# Substitutions in a minibinder against a DUF559 protein

The target is a DUF559 domain-containing protein from Asticcacaulis.

Target sequence: MRPQIKLPLARKLRREMTPPEVMIWSRLKGAPNSELRFRRQHPVGPYVLDFYCAKARLAIEIDGQIHGLAVVAHKDEQRDTWLRSQGIDVIRINAADVMADADAVAGIIWDSASARLQR

Starting binder sequence: MKKKKTKKDKKKFKKYKIRIKLLYQIYYNSKDKETKEWALRKLKKLFKNMSPRDAKAILRWLKKELKKRQ

Here is the predicted structure of the unmutated complex.
């Protein structure tokens, strides 16, 4: 029998999205062109990225209150350092900001990805 | 009755608020020089296109928001 996956990780592996993730995904899945296409729960090395645009090498992480715990914050820095060594930039977005204005958040994500493509 | 500032006006101010917060966080948190410069350029453009009153209000709000997230 395989060991049980801990609950927070099991949620990521089951591909269940929180409300703010649903709101952002509904906007990102309609990419204006193939170079701006985002994928959900994209595996890279030892990590799984909430949303990832391969052409822009840009990861988007929706950060909730649980992610603010000291232990989680420490692991986020280690993961970010590794991702950056692979040429992947990470933008963390507070879930509350998504809930306040998902359109504004999506606009910034599109603008950032577009700017990275033009480098 | 003061209804000249409508739902559209409040929605526009709200849009700038979140955009500025996100760009500010990208500017401070990114380790990539080009991303930081892009974020700063976008911030400057947004502030240039708003009234001094709105700019002051957004900066005041942003300071409070950033203190919460230390």
């Amino acid at each position: 029998m395989r060991p049980q996956i801990k609950l927070p990780l099991a949620r990521k592996l089951r591909r269940e999205m929180t409300p703010p993730e649903v709101m952002i995904w509904s906007r990102l899945k309609g990419a204006p062109n193939s170079e701006l296409r985002f994928r959900r729960q994209h595996p890279v090395g030892p990590y799984v990225l909430d949303f990832y645009c391969a052409k822009a090498r840009l990861a988007i992480e929706i950060d909730g209150q649980i992610h603010g715990l000291a232990v989680v914050a420490h692991k986020d820095e280690q993961r970010d350092t590794w991702l950056r060594s692979q040429g992947i930039d990470v933008i963390r977005i507070n879930a509350a900001d998504v809930m306040a204005d998902a359109d504004a958040v999506a606009g910034i994500i599109w603008d950032s990805a577009s700017a990275r493509l033009q480098r | 009755m003061k209804k000249k500032k409508t739902k559209k006006d409040k929605k526009k101010f709200k849009k700038y608020k979140i955009r500025i917060k996100l760009l500010y966080q990208i500017y401070y948190n990114s380790k990539d020089k080009e991303t930081k410069e892009w974020a700063l350029r976008k911030l400057k453009k947004l502030f240039k296109n708003m009234s001094p009153r709105d700019a002051k209000a957004i900066l005041r709000w942003l300071k409070k928001e950033l203190k919460k997230r230390q």

All structures and binding effects described here are computational predictions, not measurements.

## The binder's loop and the start of helix 2

The first design carries S30N+T35K. In the starting binder, loop residue S30 only grazes target D89, while T35 on helix 2 hydrogen-bonds to target D89 and R119. The pair is predicted to be strongly deleterious, so the starting sequence remains the current lead. N30 gains a hydrogen bond to target D89, and K35 forms a salt bridge with that aspartate and a hydrogen bond to target S112. However, K35 also brings a positive charge close to target R116. This repulsion may outweigh the new bonds, although the two substitutions cannot be judged separately.

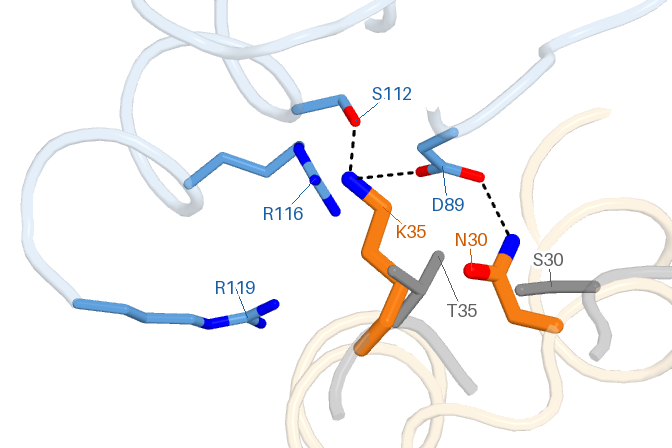
S30N+T35K beside target D89, S112, R116 and R119, with old side chains in gray, new ones in orange and target residues in blue. Throughout, dashed lines are the polar contacts of just the one model drawn; the description keeps to bonds found in a majority of the models.

Q25N+E34I alters a helix 1 glutamine in marginal contact with target D97 and a helix 2 glutamate that forms a salt bridge with target R119. This design is predicted to be deleterious and is set aside. I34 still lies against target R119 but cannot pair with its charge, and the shorter N25 has no stable partner. Polar contacts appear around the binder's loop, while binder I18 loses target D97, D101 and A104. Either the missing salt bridge or the looser seating of helix 1 could be responsible.

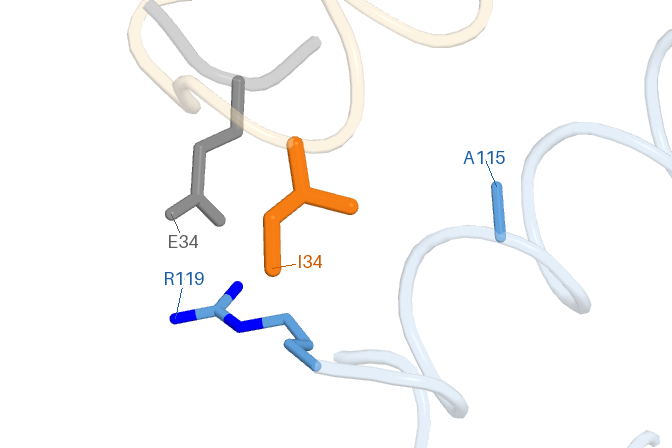
E34I with target A115 and R119.

T35I, alone, removes the hydroxyl group that bonds to target D89 and R119. Its predicted effect is neutral, and the current lead is unchanged. I35 rests against target A115 and R116, and binder Q25 gains a hydrogen bond to the backbone of target R92, but binder I18 and K21 lose some packing. The gains and losses appear to cancel, which suggests that the threonine's hydrogen bonds are replaceable.

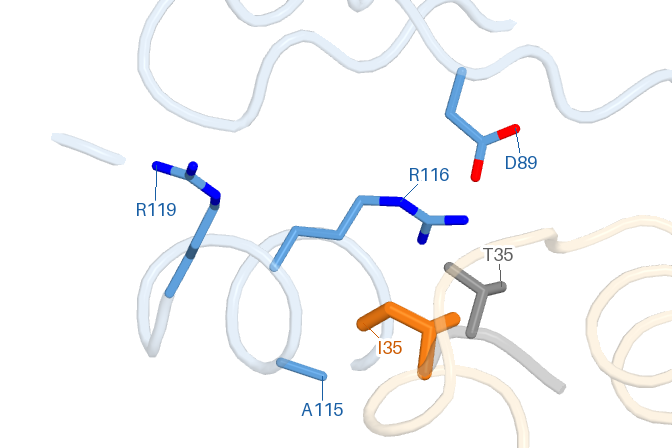
T35I with target D89, A115, R116 and R119.

## Along the target helix, from D101 to R116

K15R+R19K exchanges two basic residues on binder helix 1. K15 just reaches target D101 and A104, and R19 lies against target I108. The combination is predicted to be beneficial and becomes the current lead. R15 forms a salt bridge with target D101 and contacts A104, while K19 touches both A104 and I108 of the target. Binder I18 gives up target D97 and A104. Arginine's longer reach and broad charged group plausibly suit the aspartate better than lysine does, but the gain belongs to the pair.

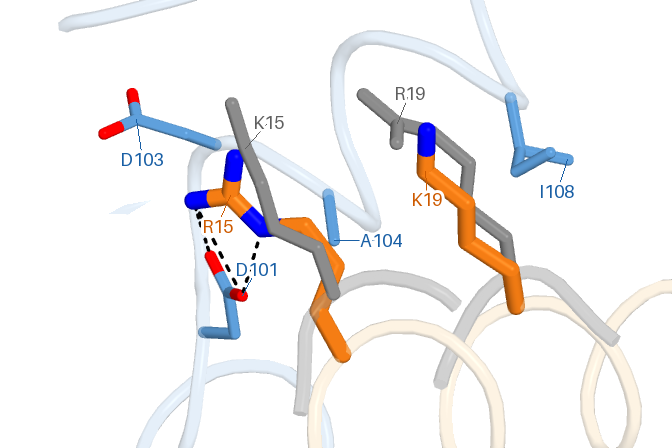
K15R+R19K with target D101, D103, A104 and I108.

In R15K+L23Q, the arginine paired with target D101 reverts to lysine, and the leucine against target I108 becomes polar. The prediction is strongly deleterious, and neither substitution is kept. K15 loses the salt bridge and only skims target D101 and A104. Q23 still meets target I108, but now sets an amide against a hydrocarbon side chain that offers it no hydrogen bond. Both changes may contribute.

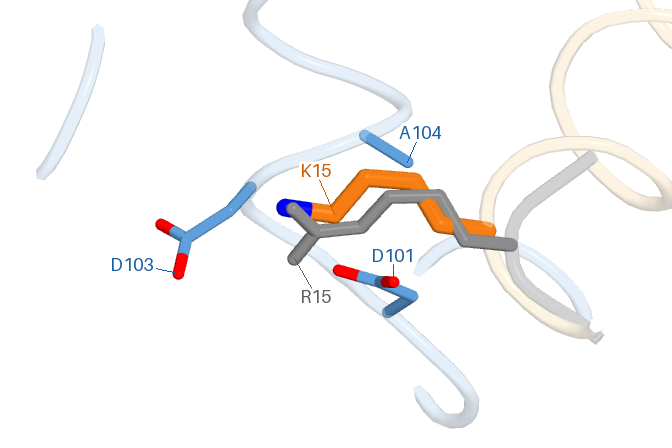
R15K with target D101, D103 and A104.

L23Y replaces the same leucine beside target I108 with an aromatic residue. This substitution is predicted to be neutral and is not carried forward. Y23 keeps the contact and adds a hydrogen bond to target D111. Elsewhere, binder K42 loses its packing against that aspartate, and binder R69 picks up target V71. The ring probably preserves the nonpolar contact, while the new bond may merely compensate for what K42 loses.

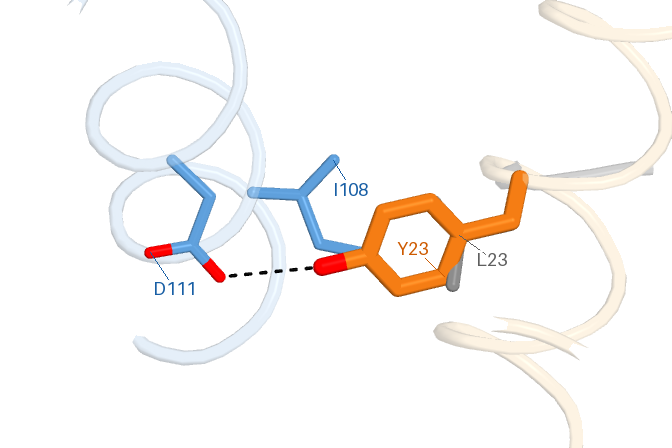
L23Y with target I108 and D111.

T35V changes a threonine that, in the current lead, hydrogen-bonds to target R116. It is predicted to be beneficial, making K15R+R19K+T35V the current lead. V35 sits against target R116. Farther away, binder Y24 and Q25 gain target V71 and binder I18 regains target D97, although I18, K21 and E34 of the binder each lose some other packing. Valine keeps threonine's shape with a methyl in place of the hydroxyl, which may suit the aliphatic part of the arginine. The neutral result for the larger isoleucine hints that compactness matters too, though that design had a different background.

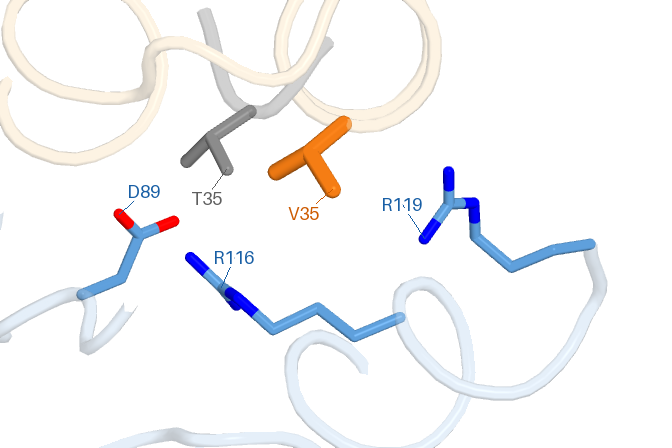
T35V with target D89, R116 and R119.

W38Y reduces the aromatic side chain that helix 2 lays across target D111, S112 and A115. A strongly deleterious effect is predicted, and tryptophan stays. Y38 touches the same residues, but binder Y24 and Y28 lose target V71, and binder E65 loses its hydrogen bond to the backbone of target L69. Binder K14 gains target A100. The broad indole probably fills this site better than a phenol does, and may help set the angle at which the whole binder sits.

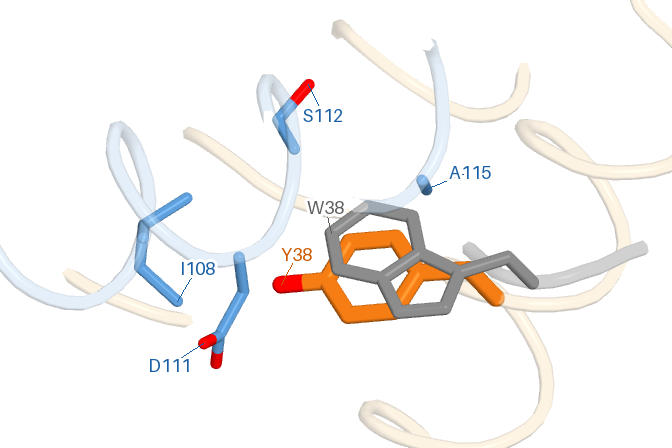
W38Y with target I108, D111, S112 and A115.

## Helix 1 and the contacts around target L69

I26L+L62I swaps isomers at two binder positions: I26 contacts I91 on a target strand, and L62 on helix 3 contacts L69 in a target loop. The design is predicted to be strongly deleterious and is dropped. Both new residues keep their partners. Binder K19 loses target A104 and binder L66 loses target L69, while contacts appear with target G68, V72 and A73. Since size and polarity hardly change, side-chain branching is the likely cause, at either position or both.

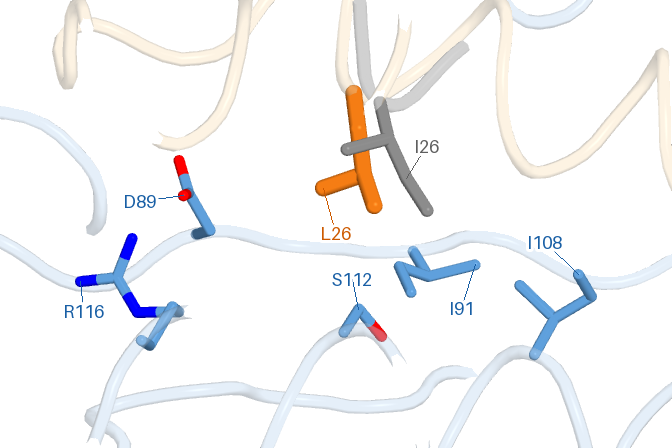
I26L with target D89, I91, I108, S112 and R116.

I20L+M50L involves a helix 1 residue and a loop residue, neither in lasting contact with the target. Together they are predicted to be deleterious, and the current lead stands. Neither leucine engages the target, yet binder K21 and Y24 lose target L69, and binder L22 loses target I93. Direct contacts do not explain this result; a shift in the binder's internal packing is one possibility.

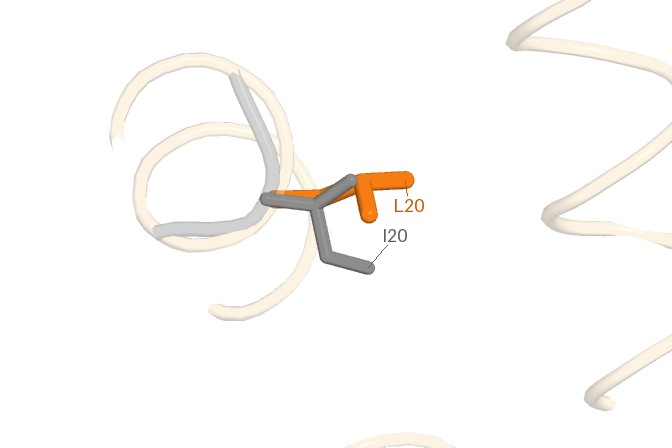
I20L, with no target residue near enough to be drawn.

R15E+L62I reverses the charge of the residue that pairs with target D101 and touches A104, and again alters the leucine against target L69. This pair is predicted to be deleterious and is not retained. E15 places a negative charge near target D101, and I62 has no stable target contact. Binder K21, L22 and Y24 lose the same contacts as in the preceding design. Repulsion in place of a salt bridge is a plausible cost, consistent with a preference for arginine here, but L62I may share the responsibility.

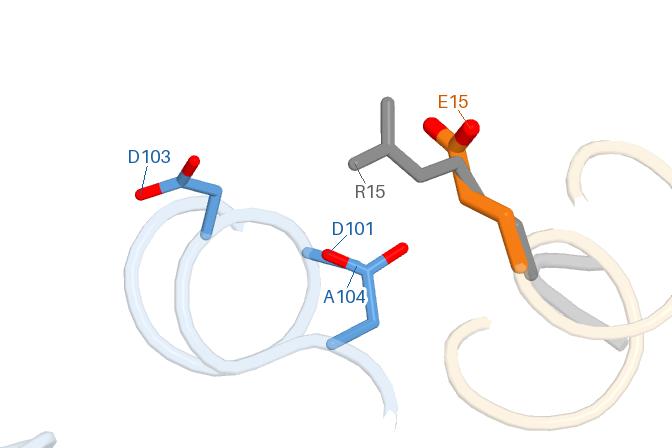
R15E with target D101, D103 and A104.

## Near target R84 and R119

K31F puts an aromatic ring in the binder's loop, where lysine lies against target R84. The change is predicted to be neutral, so lysine remains. F31 spreads over target R84, G87, I88 and D89. The wider contact brings no evident advantage, perhaps because this largely polar patch offers a nonpolar ring little burial.

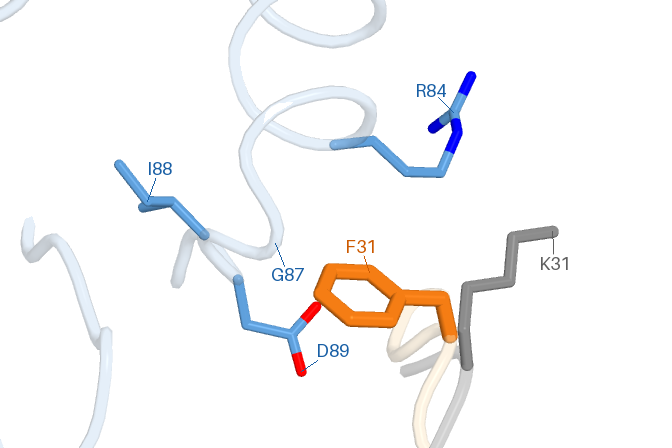
K31F with target R84, G87, I88 and D89.

E34N removes the charge from a residue that, in the current lead, only brushes target Q118. The predicted outcome is neutral, and the substitution is not adopted. N34 makes similarly faint contact with target R119. Position 34 seems to contribute little in this background, where the starting binder's salt bridge to target R119 is already absent.

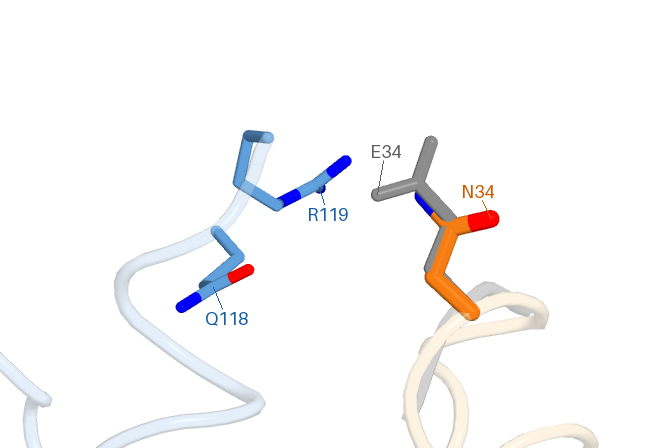
E34N with target Q118 and R119.

## The middle of helix 1 and the adjoining loop

I18V+Q25H changes two helix 1 residues. I18 contacts target D97, while Q25 nestles among target A70, V71, I91 and R92 and hydrogen-bonds to the R92 backbone. The design is predicted to be strongly deleterious and is discarded. V18 and H25 make only glancing contacts, and the backbone bond disappears. Binder K21 shifts its packing from target L69 to D97, and binder Y24 loses target L69 and V71. Valine may be too short, and the histidine ring may be unable to follow glutamine's path, but their shares are unresolved.

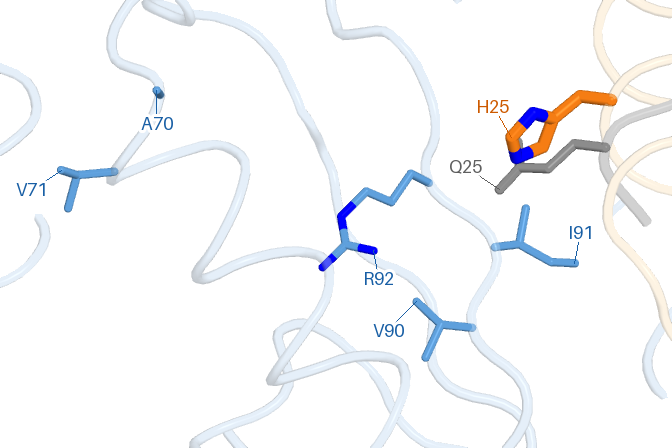
Q25H with target A70, V71, V90, I91 and R92.

I26V+L66M shortens the side chain against target I91 and replaces a helix 3 leucine that touches target L69. These substitutions are predicted to be deleterious, leaving the current lead in place. V26 still reaches target I91, but M66 has no persistent partner. Binder K21 and Y24 also lose target L69, and Y24 loses target V71. A weaker hold on the target's L69 region could explain the result, as could a poorer fit at position 26.

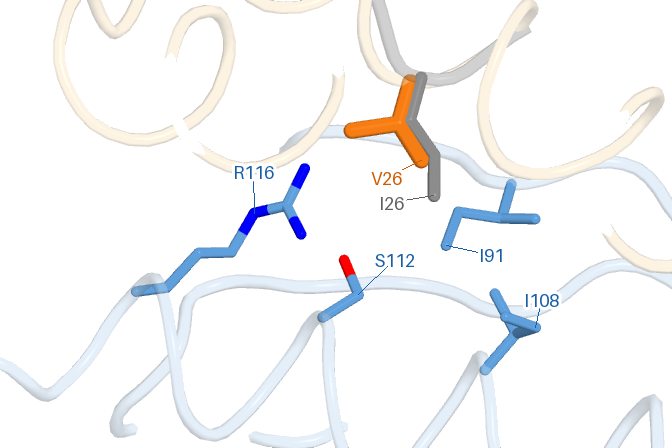
I26V with target I91, I108, S112 and R116.

Q25K changes only the glutamine that spans target A70, V71, I91 and R92. Lysine is predicted to be deleterious here and is not kept. K25 retains a hydrogen bond to the backbone of target R92 but loses the surrounding packing, and binder K21 and Y24 again separate from the target's L69 region. The backbone bond alone therefore appears insufficient. Glutamine's length and neutral amide probably allow bonding and close packing together, a reading that also fits the designs containing asparagine or histidine.

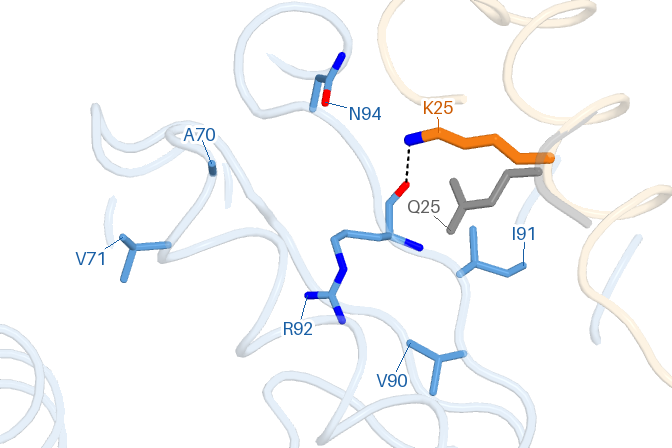
Q25K with target A70, V71, V90, I91, R92 and N94.

Y24D introduces a short acidic residue where tyrosine covers target L69 and V71. Its effect is predicted to be deleterious, and tyrosine is retained. D24 still touches target L69 and adds a hydrogen bond to the backbone of target A70, but no longer reaches V71. Binder K19, K21 and L22 lose target A104, L69 and I93, respectively. The new bond probably cannot repay the loss of an aromatic surface over these nonpolar residues.

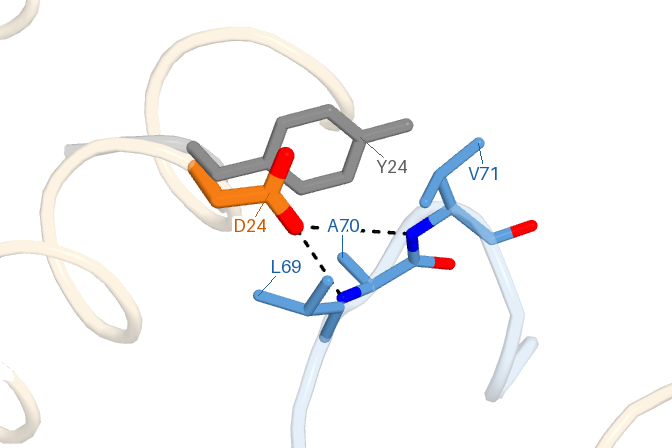
Y24D with target L69, A70 and V71.

L23I moves the branch point of the side chain facing target I108. It is predicted to be neutral, and the current lead keeps leucine. I23 makes the same contact. With leucine, isoleucine and tyrosine performing alike, this position seems to need nonpolar surface more than an exact shape.

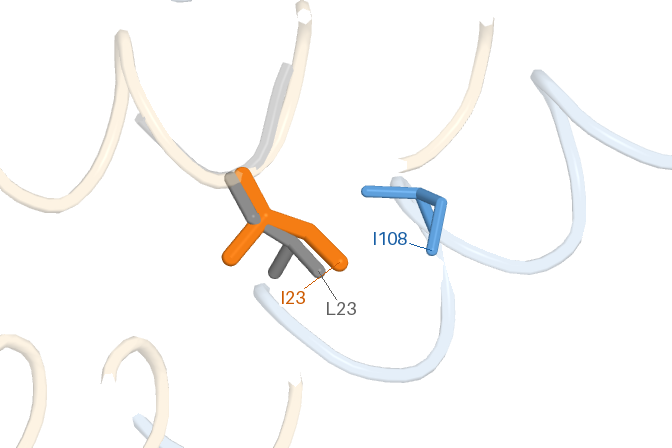
L23I with target I108.

K31E reverses the charge of the loop lysine beside target R84. The prediction is neutral, and the substitution is not carried forward. E31 keeps the contact and adds a salt bridge to that arginine, while binder D32 gains contact with target R119. An ion pair at the edge of the interface may yield little because water already solvates both charges well.

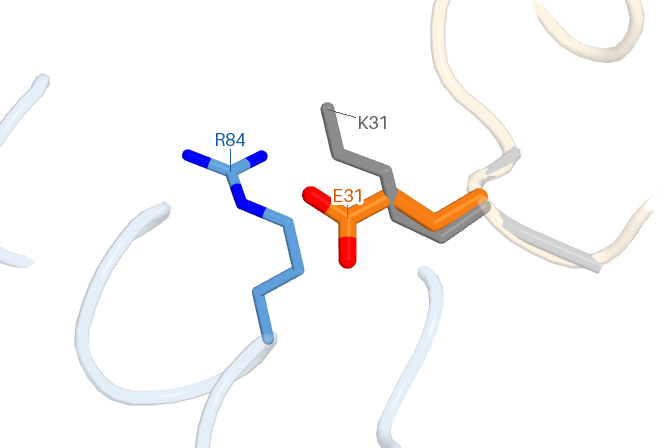
K31E with target R84.

## The resulting interface

The best design overall is K15R+R19K+T35V. Together these substitutions are predicted to be strongly beneficial relative to the starting binder, and the interface is modelled with confidence.

Final binder sequence: MKKKKTKKDKKKFKRYKIKIKLLYQIYYNSKDKEVKEWALRKLKKLFKNMSPRDAKAILRWLKKELKKRQ

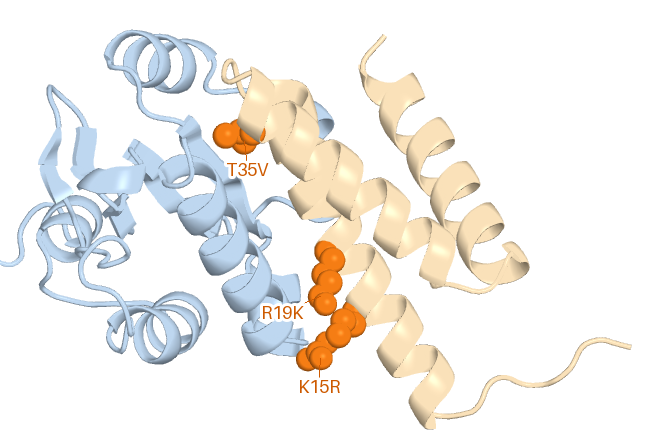
The whole final complex, with the target in pale blue, the binder in pale orange and the side chains of K15R+R19K+T35V as orange spheres.

The predictions favor a binder whose helix 1 lays nonpolar side chains across the target's strand and helix. Binder L22 meets target I93, V105 and I108, binder L23 meets target I108, and binder I26 meets target I91. Position 23 accepts several largely nonpolar shapes. Isoleucine is the safest choice at 26, although its alternatives appear only in paired substitutions, and the case for L22 rests on contacts alone. At one end of this helix, R15 with K19 is the favored combination, placing arginine against target D101.

On binder helix 2, single substitutions support a compact nonpolar valine at 35, against target R116, and tryptophan at 38, over target D111, S112 and A115. On the other flank, they support binder Y24 over target L69 and V71, and binder Q25 against the backbone of target R92. Binder W61, L62, E65 and L66 on helix 3 also gather around target L69, and loss of contact in this region recurs among designs predicted to be deleterious.

The predictions argue against shrinking the aromatic residues at binder positions 24 and 38 or replacing Q25. With less certainty, because the evidence comes from pairs, they also disfavor like charges near target D101 or R116, a polar amide at binder position 23, and changes to binder I20, M50, L62 or L66. Extra contacts from binder position 31 bring no predicted gain in binding, so the priority is a close fit across the center of the interface.